# Substitutions in a minibinder against a MaoC family dehydratase

The binder covered a strand edge on a bacterial MaoC family dehydratase, together with a neighboring helical patch and a cluster of basic side chains. The third strand of the 73-residue minibinder paired with that edge, while its helix, second strand and loops met the surface around it.

Target sequence: MKESFNFLRRQAEDTYIECYGVDFEDFEVGQVFEHRPGRTFEEGDCHKHALQSLDLTPHLVDRNYARAVRGEKMQVAETYLLSMMAMTTKTFGKVVANLSLTDVVLQPVYAEDTILLESEILGKRESASRPDQGILHVRTRAHNQHGDEVCRFERKFLVYRKGHGPYRAAGY

Starting binder: GRREVTVEITAPLHLNKDMGKLPLLFQAAQDKAQEEFPDLVVEPSGRARIKFPEQSEDNPPKAVTLRPTFILR

The two are predicted to dock like this:
């Protein structure tokens, strides 16, 4: 297994630039990446998303209803919870396109819950039709502050090979 | 425990372009559950399964299957 990944590369004598994602070649099957930072869902986030989605289901927007009727805090809408995929971007930053999203399992998440994500490389293969890219198969799990798994999903997606993609030309 | 139902919806939805339309499909699933149980209150449980199946190794999916679970009261 690879011992380390470059966080920074030297741009000039006294200047460093952050490495933008991991190149396809540096992934190995069986690697596990623990993503940071974690993410806390606040009541305001839940309320804002529900209104923007035109969803006024009471347990999403009314804390008094949620407590009195459901015996729970306000719930994070399932569709908003899927935005957690962005928490993997520092590792999977060189994604070209998603090819599948499968085995998505969602459990209830509530206002004030904090989630941490981790991802496991399940497979990798070269793309026959896109020689500058490869395909990763990745499983991601999310756990709340109590250690309960609240989400799990698998993705297959295209990733640029080292030295390919728009990054250097764009100043990355 | 409490009474629950899981409903399945399959619909056109492009994985890379149309994720913002998922709330409409979740609402459609809830409406379907409410039609099956017109005398009960149907609310989302927060549990669901979602699948955008791979069409081919190099092409994004253009359909989704949702299986949300609802509480019946």
């Amino acid at each position: 297994m690879k011992e380390s990944f470059n966080f920074l590369r030297r741009q000039a004598e006294d200047t460093y630039i952050e490495c933008y994602g991991v190149d396809f070649e540096d992934f190995e099957v069986g690697q596990v990446f623990e993503h940071r930072p974690g993410r806390t869902f606040e009541e305001g986030d839940c309320h804002k998303h529900a209104l923007q989605s035109l969803d006024l289901t009471p347990h999403l927007v009314d804390r008094n209803y949620a407590r009195a009727v459901r015996g729970e805090k306000m719930q994070v809408a399932e569709t908003y919870l899927l935005s957690m995929m962005a928490m993997t971007t520092k590792t999977f930053g060189k994604v070209v396109a998603n090819l599948s999203l499968t085995d998505v399992v969602l459990q209830p998440v509530y206002a004030e819950d904090t989630i941490l994500l981790e991802s496991e490389i399940l497979g990798k293969r070269e793309s026959a039709s896109r020689p500058d890219q490869g395909i990763l198969h990745v499983r991601t799990r999310a756990h709340n502050q109590h250690g309960d798994e609240v989400c799990r999903f698998e993705r297959k997606f295209l990733v640029y090979r080292k030295g390919h993609g728009p990054y250097r030309a764009a100043g990355y | 425990g409490r009474r629950e139902v899981t409903v399945e919806i399959t619909a056109p939805l492009h994985l890379n372009k149309d994720m913002g339309k998922l709330p409409l499909l979740f609402q459609a699933a809830q409406d379907k559950a409410q039609e099956e149980f017109p005398d009960l209150v149907v609310e989302p449980s927060g549990r669901a399964r979602i699948k955008f199946p791979e069409q081919s190794e190099d092409n994004p999916p253009k359909a989704v299957t949702l299986r949300p679970t609802f509480i019946l009261r």

All structures, and all verdicts on whether binding rose, fell or held, were computed rather than measured. Each trial applied two substitutions to the running best, initially the starting binder.

## The helical patch and the strand edge

Trial 1 made the substitutions E43H and G46S, and the predicted outcome for binding was a large decline. Binder E43, on the second strand, had formed a hydrogen bond with target Y65 and a salt bridge with target R70, while binder loop residue G46 lay near target E78 and P108. The variant could not be placed reliably. Losing the acid or the flexible glycine could have been responsible.

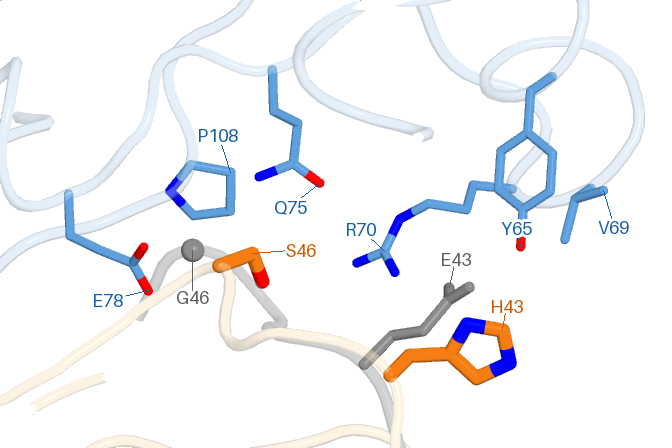
E43H and G46S beside target Y65, R70, E78 and P108, with old side chains gray, new ones orange and target residues blue. The close-ups each come from a single predicted structure, whose polar contacts are dashed; the text counts only contacts that most of the models share.

In trial 2, predicted affinity after G46A and R49H was reduced. Binder R49, on the third strand, had sat near the likewise positive target R152, so removing its charge might have eased repulsion. No dependable pose emerged to show why the pair lost ground.

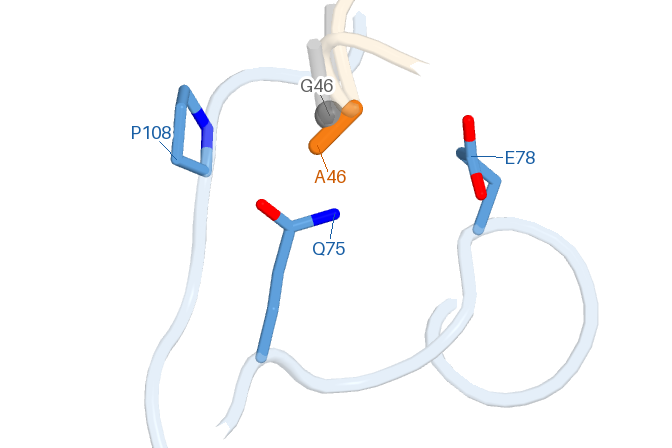
G46A with target Q75, E78 and P108.

When introduced in trial 3, G46L and K51V greatly impaired modelled binding. Binder K51, on the third strand, had only grazed target L101 and T102. The pose was again uncertain, which cast suspicion on the shared loss of glycine. The starting binder remained the running best.

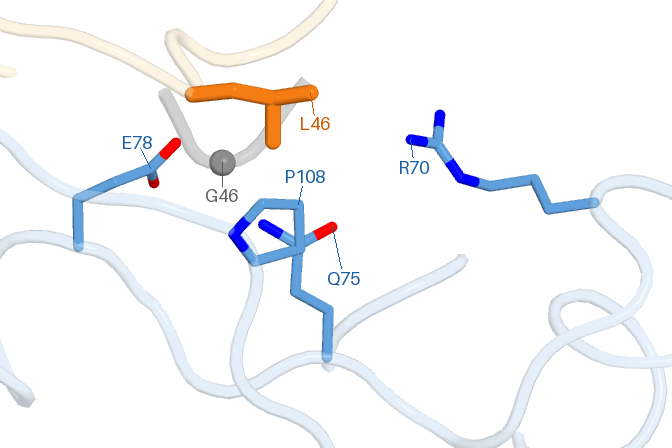
G46L with target R70, Q75, E78 and P108.

In trial 4, computed binding after K51N and F52M moved sharply upward. Binder N51 rested against target T102, and M52 kept the phenylalanine's backbone hydrogen bond and packing with target L101. Elsewhere, the binder's G46 backbone gained a hydrogen bond to target E78, and binder E54 reached target L99 and took over the salt bridge to target R125 from binder E57. The strand may have seated better as a whole, and both substitutions were carried forward.

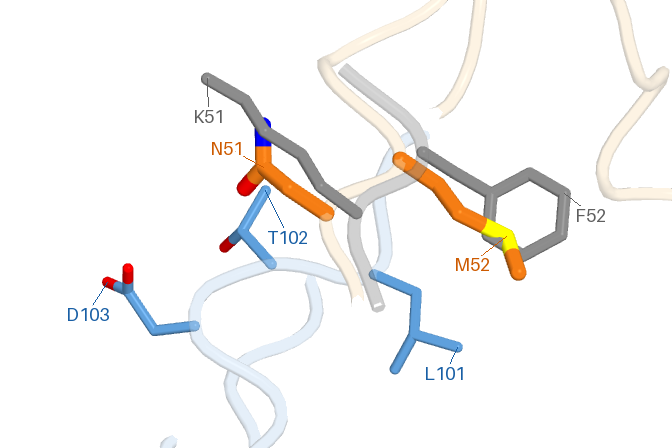
K51N and F52M with target L101, T102 and D103.

## The flanks of the paired strand

In trial 5, E43W and N51Q weakened predicted affinity. Binder W43 still leaned on target Y65 but lacked the hydrogen bond to it and the salt bridge to target R70. Binder Q51 added hydrogen bonds to target D103, which apparently did not make up for those losses.

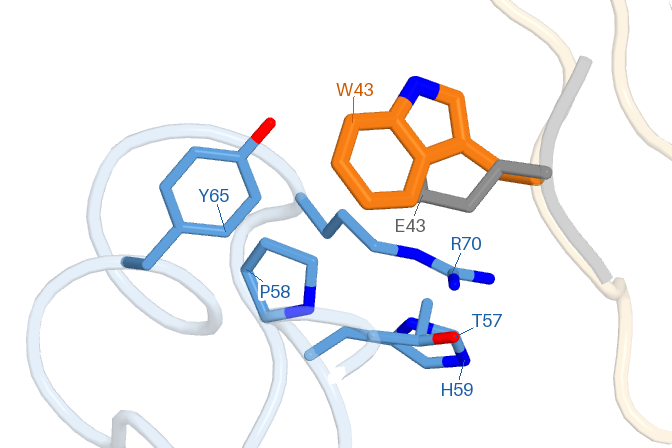
E43W with target H59, Y65 and R70.

Introduced in trial 6, E54V and E57N were a setback for computed binding. In the binder loop after the third strand, E54 had paired with target R125 and K156, and E57 with target R130. V54 merely brushed target L99 and S100, and N57 held no lasting contact. This basic patch probably favored an acidic loop.

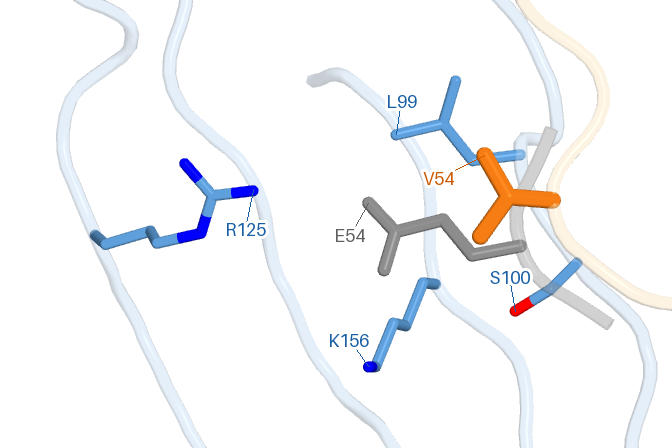
E54V with target L99, S100, R125 and K156.

Trial 7 brought in E43A and S45N, and the predicted result was a decline in binding. Binder A43 was too short and nonpolar to keep the glutamate's bonds with target Y65 and R70. Binder loop position 45 stayed at the fringe of the interface with either residue, so the missing acid was the likelier cause.

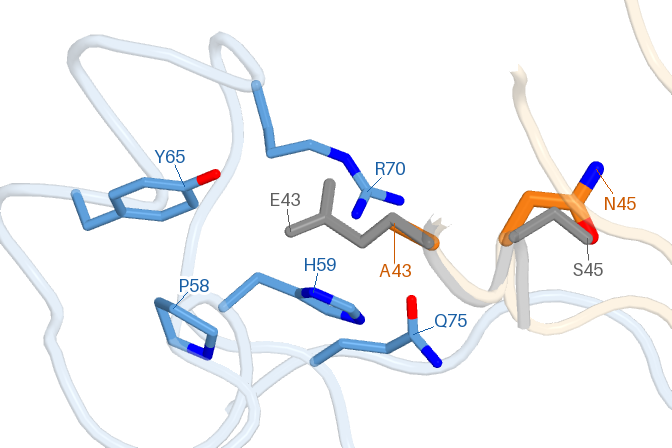
E43A and S45N with target H59, Y65, R70 and Q75.

In trial 8, modelled affinity after M52F and A63P was essentially unchanged, and neither was kept. Binder F52 met target L101 as methionine had, and position 63, on the binder's fourth strand, stayed off the interface. The salt bridge from binder E57 to target R130 disappeared at no evident cost. The result hinted that methionine had not been essential in trial 4.

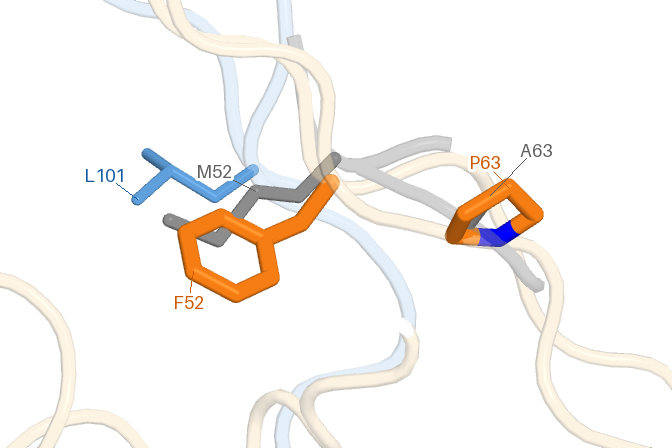
M52F and A63P with target L101.

When made in trial 9, E43Y and E57D impaired predicted binding. Binder Y43 lay against target R70 without a complementary charge, and the shorter D57 no longer reached target R130. The hydrogen bond from binder G46 to target E78 also went. As with tryptophan, aromatic packing seemed a poor exchange for the carboxylate of E43.

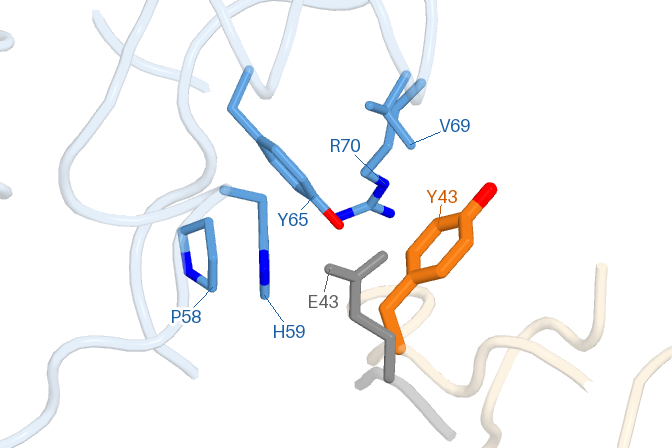
E43Y with target H59, Y65, V69 and R70.

## The binder helix and the loop before it

In trial 10, computed binding after Q27R and E35K moved upward. Neither position on the binder helix had made persistent contact with the target. R27 now formed a salt bridge with target D55, while K35 remained free. The new charge pair was the plausible explanation, although it was not tested alone. Both substitutions joined the running best.

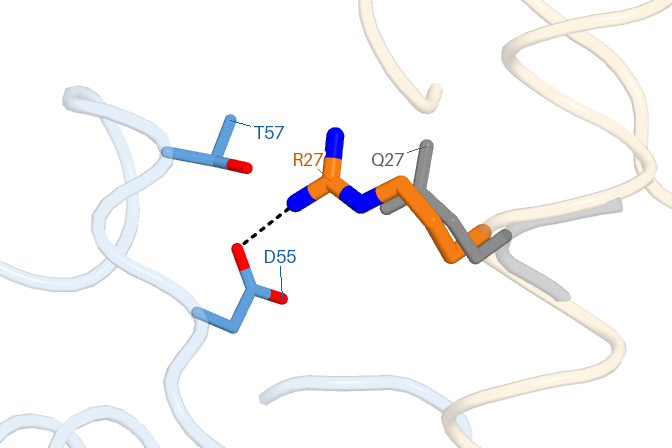
Q27R with target D55 and T57.

In trial 11, N16Y and R47F lowered expected affinity. Binder loop residue Y16 kept the hydrogen bond to the backbone of target N98 and added contact with target A97, but neighboring binder L15 lost target L99 and S100. On the third strand, F47 touched target V105 and Q107, where arginine had covered Q107 and P108. The rings may have displaced more useful packing than they supplied.

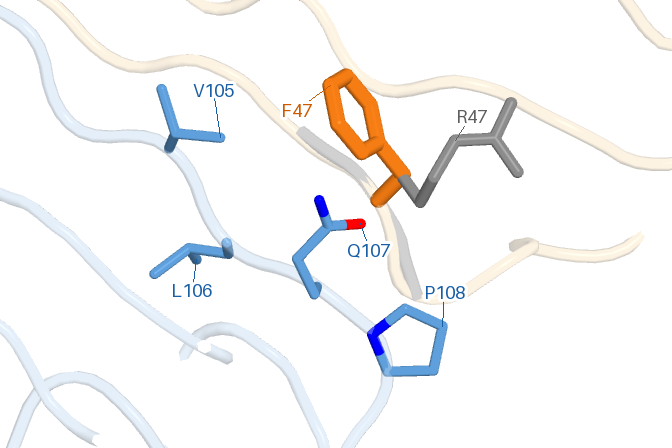
R47F with target V105, L106, Q107 and P108.

Introduced in trial 12, L15V and F26N were a severe setback for predicted binding. Binder L15 had lain across target N98, L99 and S100, and F26 on the binder helix had pressed against target E78 and T79. No trustworthy pose was obtained, but both substitutions removed nonpolar bulk that had presumably helped seat the binder.

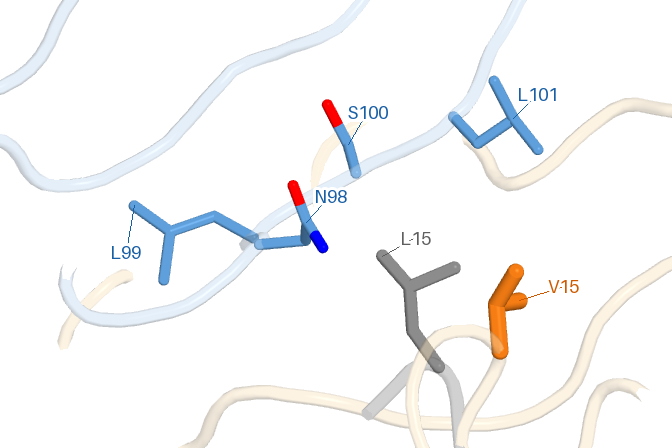
L15V laid onto the earlier design's pose, with target N98, L99, S100 and L101.

## Along the paired strand

Trial 13 introduced A48E and E57Q, and the computed outcome was a steep decline in binding. Binder E48 preserved the backbone hydrogen bond to target L106 but brought a negative charge close to target E78. Binder Q57 kept contact with target A97 and lost the salt bridge to target R130. Since that bridge had seemed dispensable in trial 8, repulsion was the stronger suspect.

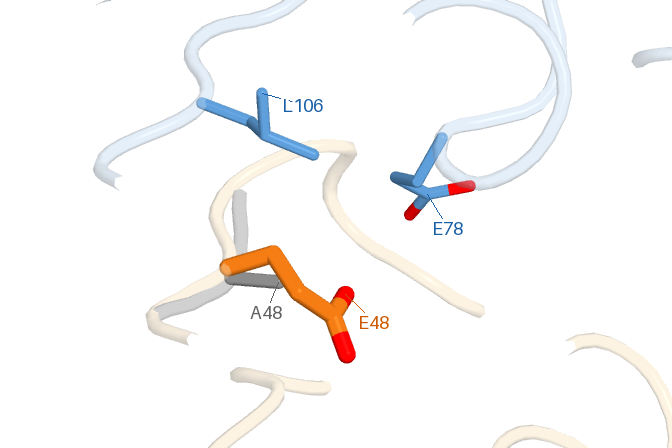
A48E with target E78 and L106.

In trial 14, predicted affinity after G46F and E57R was greatly reduced. The backbone of binder F46 bonded to target Q75 as well as E78, but binder R47 came away from target Q107 and P108. Binder R57 faced target R130 with a like charge. Local rearrangement, repulsion or both could have outweighed the added hydrogen bonds.

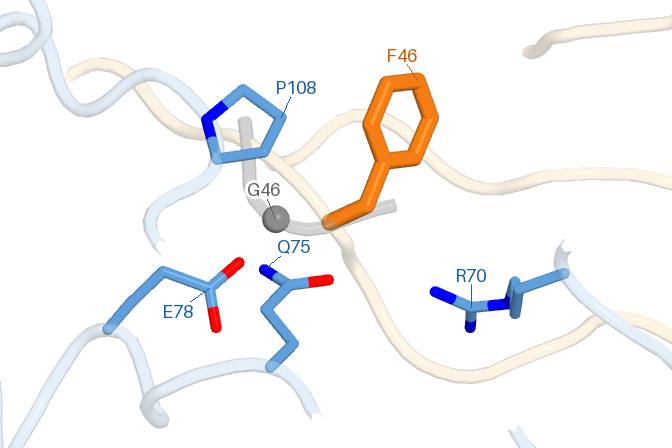
G46F with target R70, Q75, E78 and P108.

When introduced in trial 15, N16D and R49S had no appreciable effect on modelled binding and were not retained. Binder D16 added a hydrogen bond to the side chain of target N98. Binder S49 removed the positive charge near target R152 but gave up packing on target V105, and binder N51 lost target T102. Gains and losses may have cancelled.

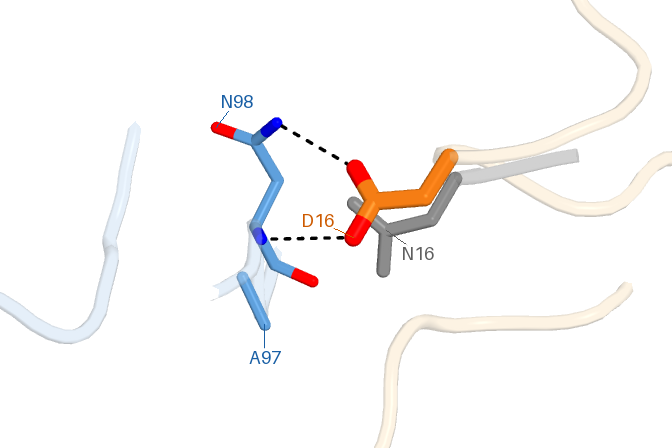
N16D with target A97 and N98.

In trial 16, computed binding after R47L and N51L moved sharply downward. Binder L47 only skimmed the surface, losing the arginine's packing against target Q107 and P108. Binder L51 still met target T102, but binder E54 lost its salt bridge to target R125. Greater hydrophobicity seemed no substitute for the fit of the polar residues.

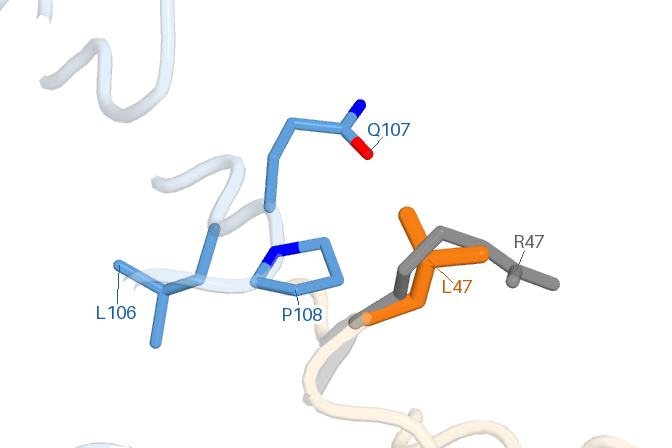
R47L with target L106, Q107 and P108.

In trial 17, I50L and M52F left predicted affinity about as it was, and the running best stood. Binder positions 50 and 52 kept their backbone hydrogen bonds and packing with target V104 and L101, respectively. Both appeared to tolerate an exchange of hydrophobic side chains.

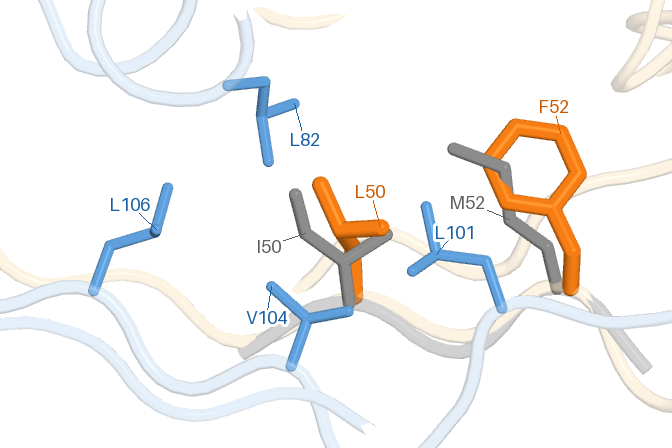
I50L and M52F with target L82, L101, V104 and L106.

## The whole interface

The best design overall came from trial 10 and carried Q27R, E35K, K51N and F52M. Its predicted binding was far better than that of the starting binder, and its interface was modelled with confidence.

Final binder: GRREVTVEITAPLHLNKDMGKLPLLFRAAQDKAQKEFPDLVVEPSGRARINMPEQSEDNPPKAVTLRPTFILR

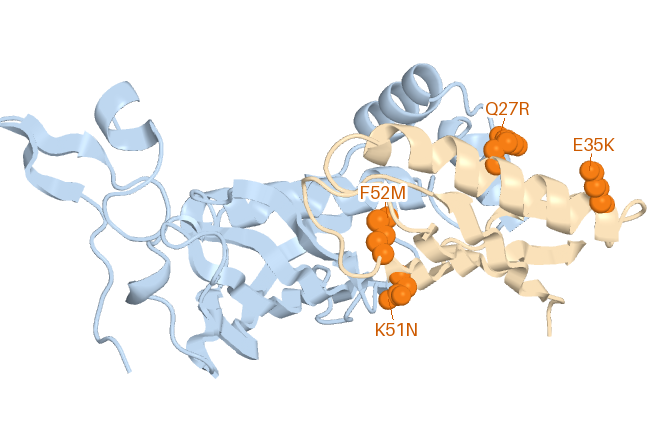
The final complex, with the target pale blue, the binder pale orange and side chains that differ from the start as orange spheres.

Because substitutions came in pairs, the preferences of single positions remained inferences. The predictions favored a binder strand whose positions 48, 50 and 52 paired through the backbone with target L106, V104 and L101, with alanine at 48 and hydrophobic side chains at 50 and 52. They also favored glycine at binder position 46, a long arginine at 47, asparagine at 51 and nonpolar bulk at 15 and 26.

Around that strand, they favored complementary charge: binder E43 against target Y65 and R70, binder R27 against target D55, and an acidic loop around binder E54 facing target R125, R130 and K156. They argued against replacing binder G46 or E43, shrinking L15 and F26 together, or putting a hydrophobic residue at binder position 47, and against placing an acid beside target E78 or a base beside target R130.